# Shaping a nanobody against ribosome-binding factor A

The target, ribosome-binding factor A from Clostridia: MPNYRGGRINEEFKREISNIIQNEIKDPRLTAMISVTDVKVTKDLKYAKVYVSIFSTKEEEKKDNFTALKSASGFIRKILGQRINVRHNPEILFELDDSINYAMHIDELIQKVKDK

The starting nanobody: EVQLVESGGGLVQPGGSLTLSCAASGFTLSPYIMAWYRQAPGKKRELVAGISPNGKTDYMDSVKGRFTISRDNAKNSVYLQMNSLRAEDTAVYYCAAHPSYPSRPYLGHPYWGQGTLVTVSS

Computed backbone of the complex, before any changes:
Amino acid sequence: MPNYRGGRINEEFKREISNIIQNEIKDPRLTAMISVTDVKVTKDLKYAKVYVSIFSTKEEEKKDNFTALKSASGFIRKILGQRINVRHNPEILFELDDSINYAMHIDELIQKVKDK
Amino acid sequence: EVQLVESGGGLVQPGGSLTLSCAASGFTLSPYIMAWYRQAPGKKRELVAGISPNGKTDYMDSVKGRFTISRDNAKNSVYLQMNSLRAEDTAVYYCAAHPSYPSRPYLGHPYWGQGTLVTVSS
């Protein structure tokens, strides 16, 4: 019976990409805490959308880390090709998961309503 | 039920110390980046300190050297040791599990506990 890699591919990519970001990227611009929050691989395996949350007390550091992470997409893709057995090695596309900033913004709006 | 519960807040004199605790229930916090935020009346909620699953930490500049964030995965808890407290540290302090898809719906709040009040006053 064949392995059902298609049904688990997103989780396998999430695990491996998290490992690569945490342990394999040597770029000195990656100074912040980075969490891979989700991975969505397209059915044709052309793209893997990688959602990341970047934690820093400094907004500029978050921007620099995201830029550095995007510049490492080719390296990450290469390492993934060595570790995950798929028929096509997808291009890595990073997107920010900004959910906590959104929650803070909603709380801020609620506070303004209460103060009026 | 999934909860983050803060405790340890109170009234303290300038220069004093407090230890805040955040206990997670209904889920295991070990894979999450955990953070403390604070909000003074009329001000934006701000990130105070964070700690990654593997122990990397970050602090806002005004608390660096005075506050220490730590985690105890065996107790499913995160702590904030606050030393040399100042009046400007007065705020409600919130513990948060840093957001991640798809785990967001499993917390009782989007990203926060209920908060614990810290008052630094003479």
């Amino acid at each position: 019976m064949p392995n059902y890699r298609g049904g688990r591919i997103n989780e396998e990519f999430k695990r491996e990409i998290s490992n690569i970001i945490q342990n394999e990227i040597k770029d000195p611009r990656l100074t912040a805490m980075i969490s891979v929050t989700d991975v969505k691989v397209t059915k044709d395996l052309k793209y893997a959308k990688v959602y990341v949350s970047i934690f820093s007390t400094k907004e500029e550091e978050k921007k620099d880390n995201f830029t550095a992470l995007k510049s490492a997409s080719g390296f990450i893709r290469k390492i993934l090709g060595q570790r995950i057995n798929v028929r096509h090695n997808p291009e890595i596309l990073f997107e920010l998961d900004d959910s906590i900033n959104y929650a803070m913004h909603i709380d801020e709006l609620i506070q303004k309503v209460k103060d009026k | 039920e999934v909860q983050l519960v803060e405790s340890g807040g109170g009234l303290v004199q300038p220069g004093g110390s407090l230890t805040l605790s955040c206990a997670a229930s209904g889920f295991t916090l070990s894979p999450y980046i955990m953070a403390w935020y604070r909000q003074a009346p009329g001000k934006k909620r701000e990130l105070v300190a964070g700690i990654s699953p593997n122990g990397k930490t970050d602090y806002m500049d005004s608390v660096k050297g005075r506050f220490t964030i730590s985690r105890d995965n065996a107790k499913n808890s995160v702590y904030l040791q606050m030393n040399s407290l100042r009046a400007e540290d007065t705020a409600v302090y919130y513990c948060a599990a840093h957001p991640s898809y798809p785990s967001r719906p499993y917390l009782g709040h989007p990203y926060w506990g209920q908060g614990t009040l810290v008052t630094v006053s003479s």

The nanobody starts out over a hydrophobic patch formed by target M33 and F55. Its CDR2 loop hydrogen-bonds to target T31 and T57, its framework leans on the helix carrying target I100 and M104, and CDR3 meets the target's strands. Numbering is sequential along each chain, with no antibody scheme.

The structures and binding effects described here may be plausible, but all are computed and none measured.

## CDR2 and the hydrophobic patch

The first variant, G50M/A96G/Y101E, is disfavored by the calculation. The original residues only graze the target, G50 at the patch, A96 at target I100 and Y101 around target K14. No reliable pose emerges, and no single swap can be blamed.

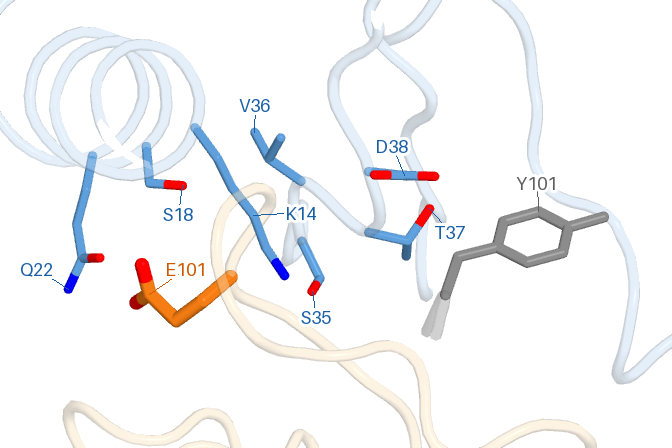
Y101E on the earlier pose near target K14, S18 and Q22, with the old side chain gray, the new orange and target residues blue. These views use one predicted model apiece and draw its polar contacts as dashes; the discussion ignores those that don't recur across predictions.

G50S alone is predicted to destabilize the complex. Glycine sits at the edge of contact with target M33 and F55, and with serine the binder cannot be placed confidently. There may be no room for even a small side chain.

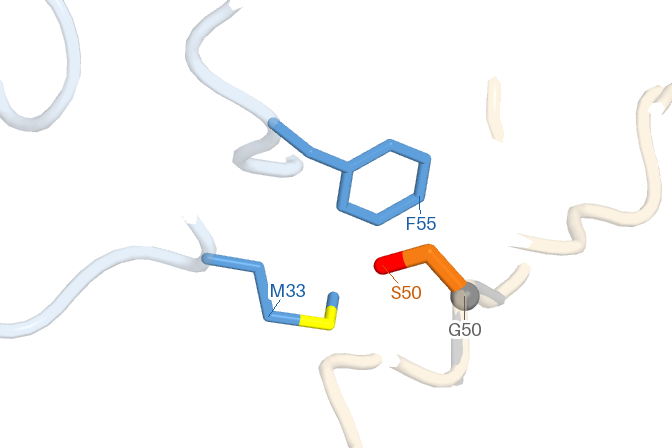
G50S on the earlier pose, beside target M33 and F55.

D58E/S100Y/L107G is strongly favored by the calculation and becomes the running best. In CDR2, the longer E58 keeps the hydrogen bonds to target T57 but packs against target S56. In CDR3, position 100 leaves target T37 to pack and hydrogen-bond with target Q22, while G107 gains a backbone hydrogen bond to target K14 where leucine had no lasting contact.

The pose shifts, trading some contacts with target F55 and T57 for a hold on a helix: binder Y101 meets target Q22, and binder P102 meets target R15 and N19.

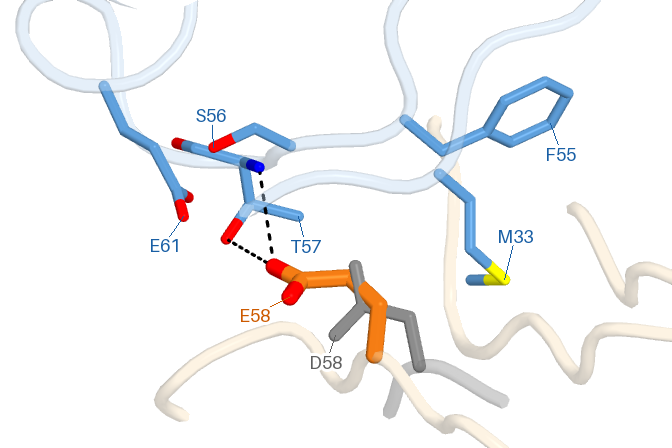
D58E with target F55, S56, T57 and E61.

## CDR3 along the target helix

Reverting one swap, Y100S, is disfavored. Serine still hydrogen-bonds to target Q22, but neither it nor binder Y101 packs there. This suggests that the tyrosine ring supplies part of the preceding gain.

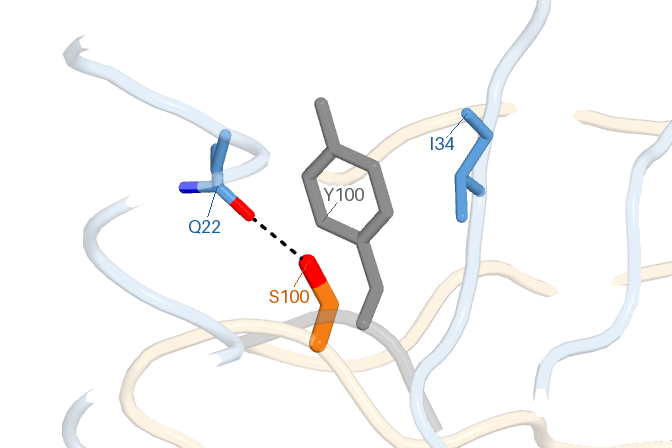
Y100S beside target Q22 and I34.

Y106G is predicted to destabilize the complex. The tyrosine lies against target E11 and R15, whereas glycine makes no steady contact. Long charged side chains offer carbon surface to a ring, and losing that packing probably explains the cost.

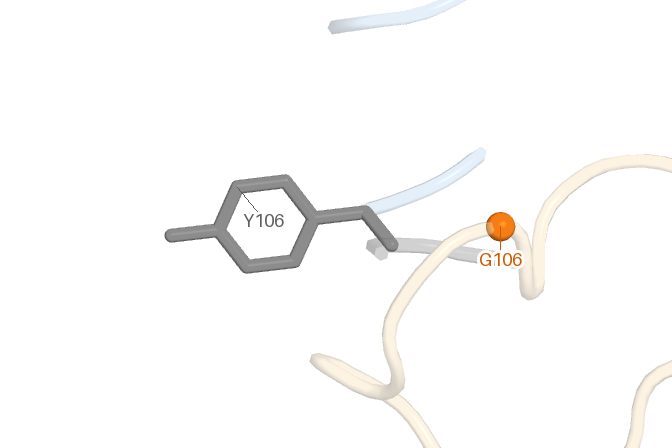
Y106G, with the old binder laid onto the new pose.

With S52E/R104G/Y106R, the predicted destabilization is large, and the pose becomes uncertain. Binder S52 had rested on target M33, and R104 and Y106 were near target R15. Although one like-charge pairing goes, the swaps could create another and put an acid against a hydrophobic surface.

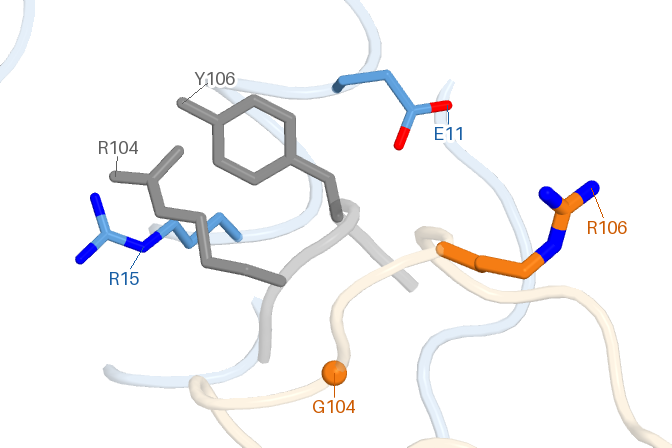
Y106R and R104G on the earlier pose, near target E11 and R15.

Y100S/Y106R/G107L is strongly disfavored and yields no dependable pose. It removes the rings that met target Q22, E11 and R15, along with the glycine bonded to target K14. The losses may add up.

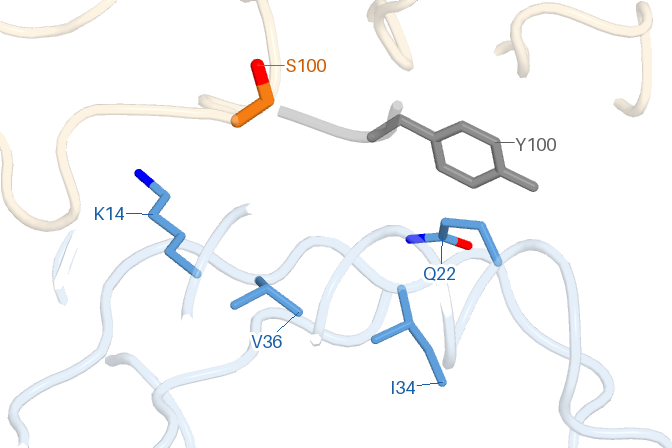
Y100S on the earlier pose, near target K14 and Q22.

## The target's loop and strand

K56G is predicted to destabilize the complex severely. This CDR2 lysine hydrogen-bonds to the backbone of target T31 and lies along target M33, and without it the binder's placement is unclear. Its polar tip and long hydrocarbon stem likely anchor this edge of the site.

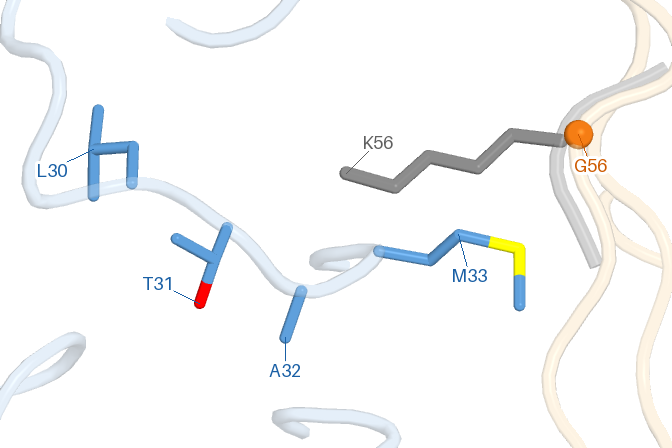
K56G on the earlier pose, beside target T31, A32 and M33.

P99D/G107L/G108S is disfavored by the calculation. D99 keeps proline's backbone hydrogen bond to target S35 and adds a salt bridge to target K14, but L107 loses the backbone bond to that lysine, and position 108 stays marginal. A new salt bridge does not guarantee a net gain.

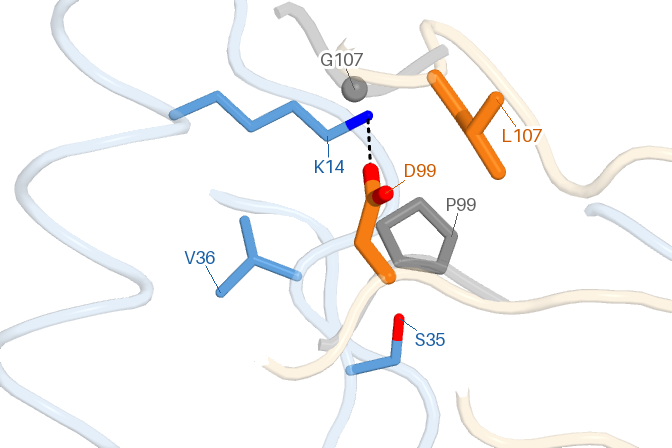
P99D and G107L with target K14, S35 and V36.

For Y100N/G107D/G108Q, the prediction is a less stable complex. Asparagine, like serine, keeps a hydrogen bond to target Q22 without the ring's packing. Binder D107 loses the backbone bond to target K14, and Q108 finds no steady partner. Either lost interaction could contribute.

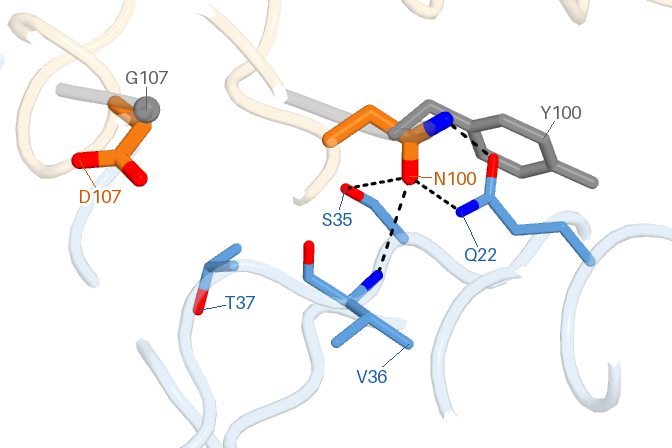
Y100N and G107D near target Q22 and T37, with the old binder laid onto the new pose.

I51M/R104W/G107D is also disfavored. Binder position 51 only brushes target M33 either way. W104 removes a positive charge near target R15 but gains no contact, and replacing G107 again costs the bond to target K14, perhaps outweighing any electrostatic relief.

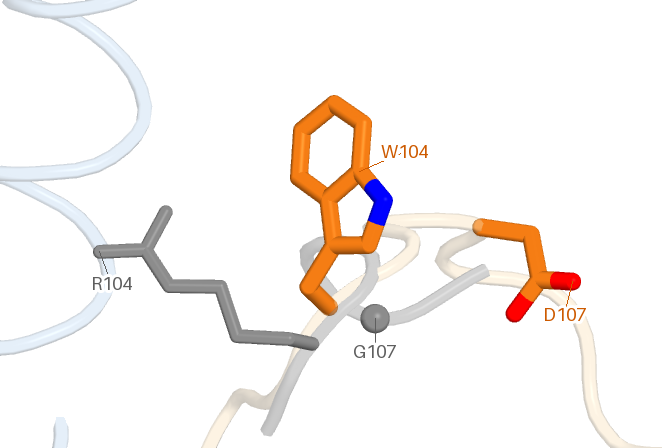
G107D and R104W, with the old binder laid onto the new pose.

E58D/Y100L/G107I is predicted to destabilize the complex. Binder D58 packs against target T57 again, L100 meets target I100 instead of Q22, and I107 loses touch with target K14. As the pose shifts, binder Y101 and P102 lose their helix contacts, which the regained contacts at target T57 apparently cannot replace.

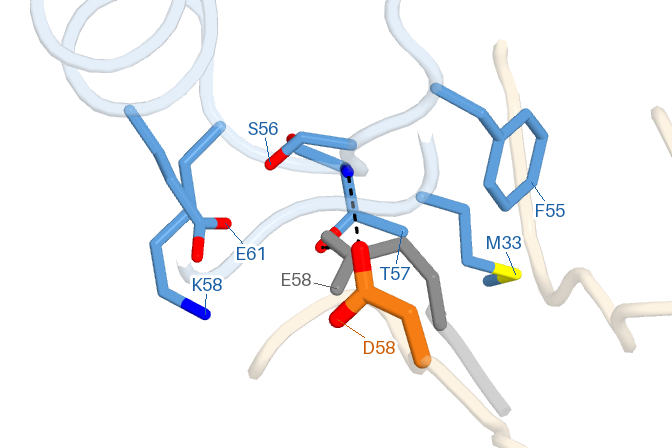
E58D with target S56, T57 and E61.

## Side-chain size across the interface

Y101W/Y106R/G108L is heavily disfavored, with no trustworthy pose. It enlarges the ring at target Q22, puts a positive charge near target R15 and adds bulk near target K14 and T37. Each variant containing Y106R fares very poorly, but none tests it alone.

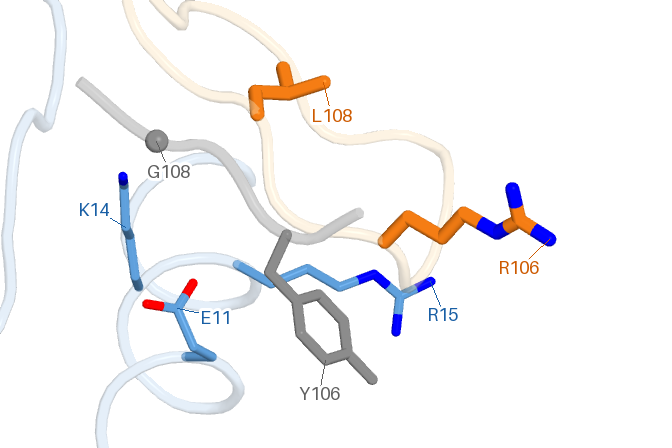
Y106R and G108L on the earlier pose, near target E11, K14 and R15.

G50R brings a large predicted destabilization and leaves the pose in doubt. Glycine only skims target M33, yet variants with methionine, serine and arginine here all lose ground. Its value is probably the space it leaves.

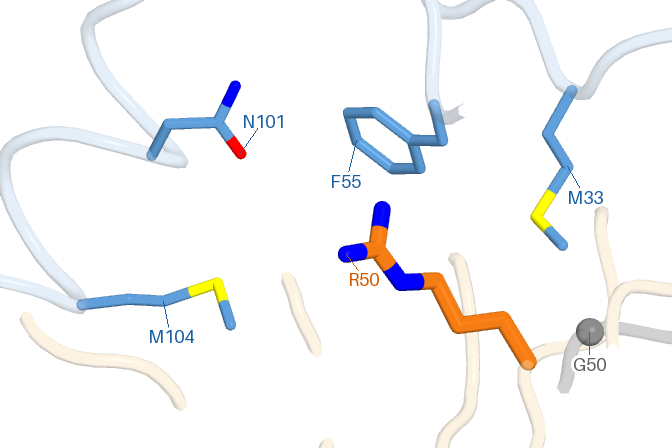
G50R with target M33, F55, N101 and M104.

P102G is strongly disfavored by the calculation. Proline's packing against target R15 and N19 disappears, as does the bond from binder G107 to target K14. That more distant loss suggests the rigid proline also holds CDR3 in shape.

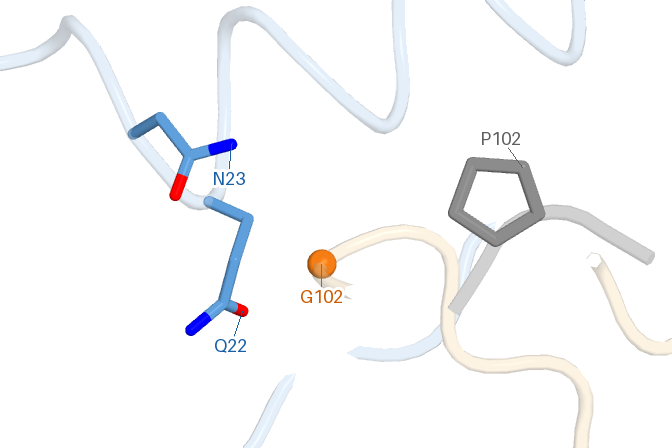
P102G near target Q22 and N23, with the old binder laid onto the new pose.

## The rings of CDR3

Y101N is predicted to destabilize the complex greatly. Tyrosine packs against target Q22, and the smaller, more polar asparagine may be unable to cover that surface. Without a reliable pose, this remains an inference.

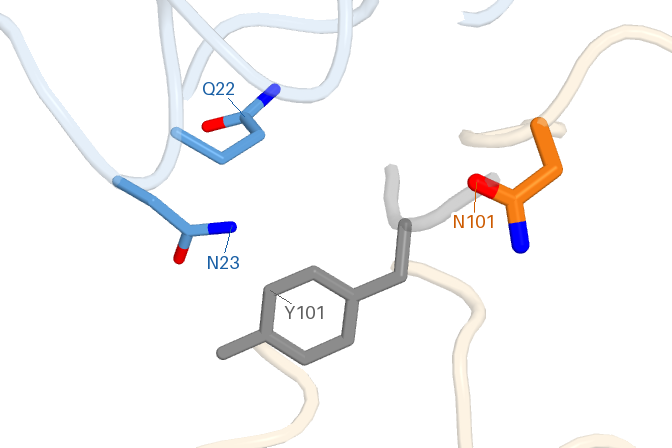
Y101N on the earlier pose, beside target Q22 and N23.

Y100R is sharply disfavored, and the binder has no clear placement. Arginine can donate hydrogen bonds, but the ring against target Q22 is gone. Its length, or its charge near target K14, might explain why it fares worse than serine.

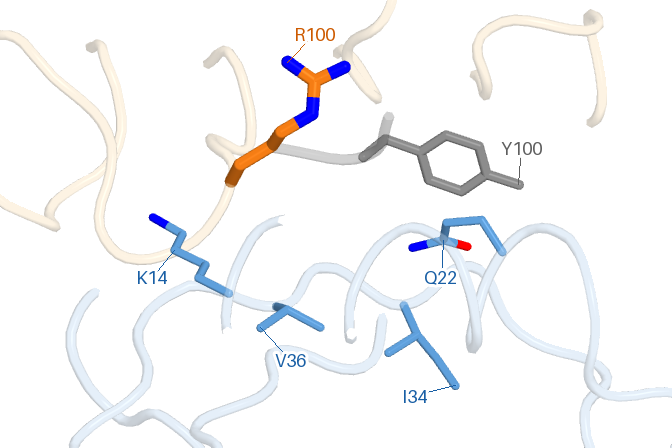
Y100R on the earlier pose, near target K14, Q22 and I34.

H98Y is predicted to stabilize the complex substantially and becomes the running best. Histidine was packing only against target F55, while tyrosine also covers target S35, T37 and S53, and binder P110 gains contact with target T37. The larger ring seems to fill space above these short strand side chains.

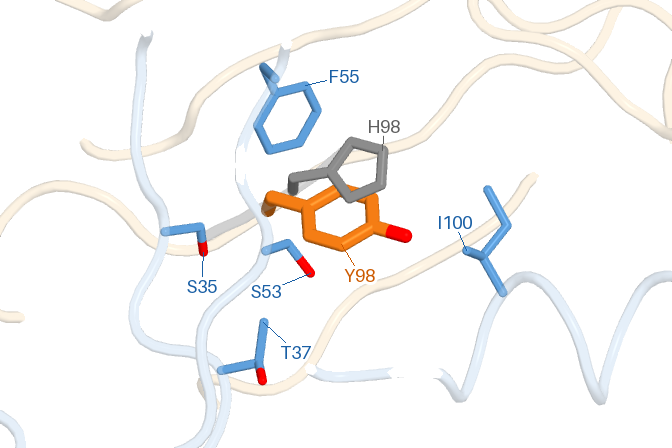
H98Y with target S35, T37, S53 and F55.

## The whole interface

The overall best design carries D58E/H98Y/S100Y/L107G: EVQLVESGGGLVQPGGSLTLSCAASGFTLSPYIMAWYRQAPGKKRELVAGISPNGKTEYMDSVKGRFTISRDNAKNSVYLQMNSLRAEDTAVYYCAAYPYYPSRPYGGHPYWGQGTLVTVSS

It is strongly favored over the start, and its interface is modelled with confidence. In this model, the backbone bond to target K14 comes from binder G108 rather than G107, and binder Y101 and Y106 are no longer among the main contacts.

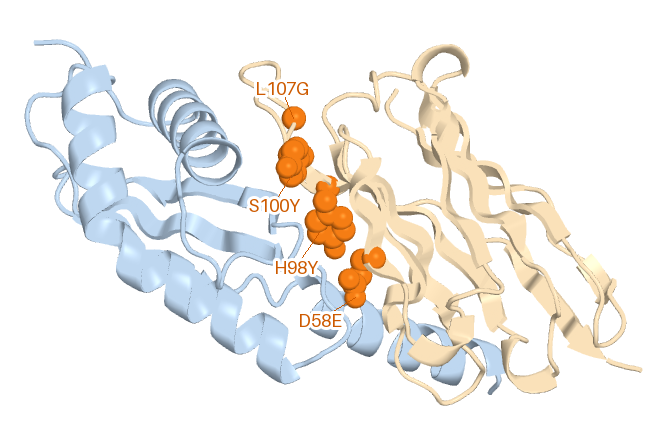
The final complex, with the target pale blue, the binder pale orange and the side chains changed from the start as orange spheres.

The predictions favor a binder that covers the M33/F55 patch while reaching across the target's strands to its K14–Q22 helix. Binder I33 and L47 supply hydrophobic cover, K56 spans target T31 and M33, and E58 hydrogen-bonds to target T57, though its own benefit is never isolated. Framework Y37, R45 and W112, untested here, meet target I100, M104 and D107.

In CDR3, the calculation prefers tyrosine at 98 over the strands, tyrosine at 100 against target Q22, tyrosines at 101 and 106, and a rigid proline at 102. Glycine is favored at CDR2 position 50, and probably at 107, which changes only alongside other swaps. The predictions argue against adding bulk at those glycines, trimming binder K56 or P102, and exchanging the CDR3 tyrosines for small or positively charged residues, even when a hydrogen bond survives.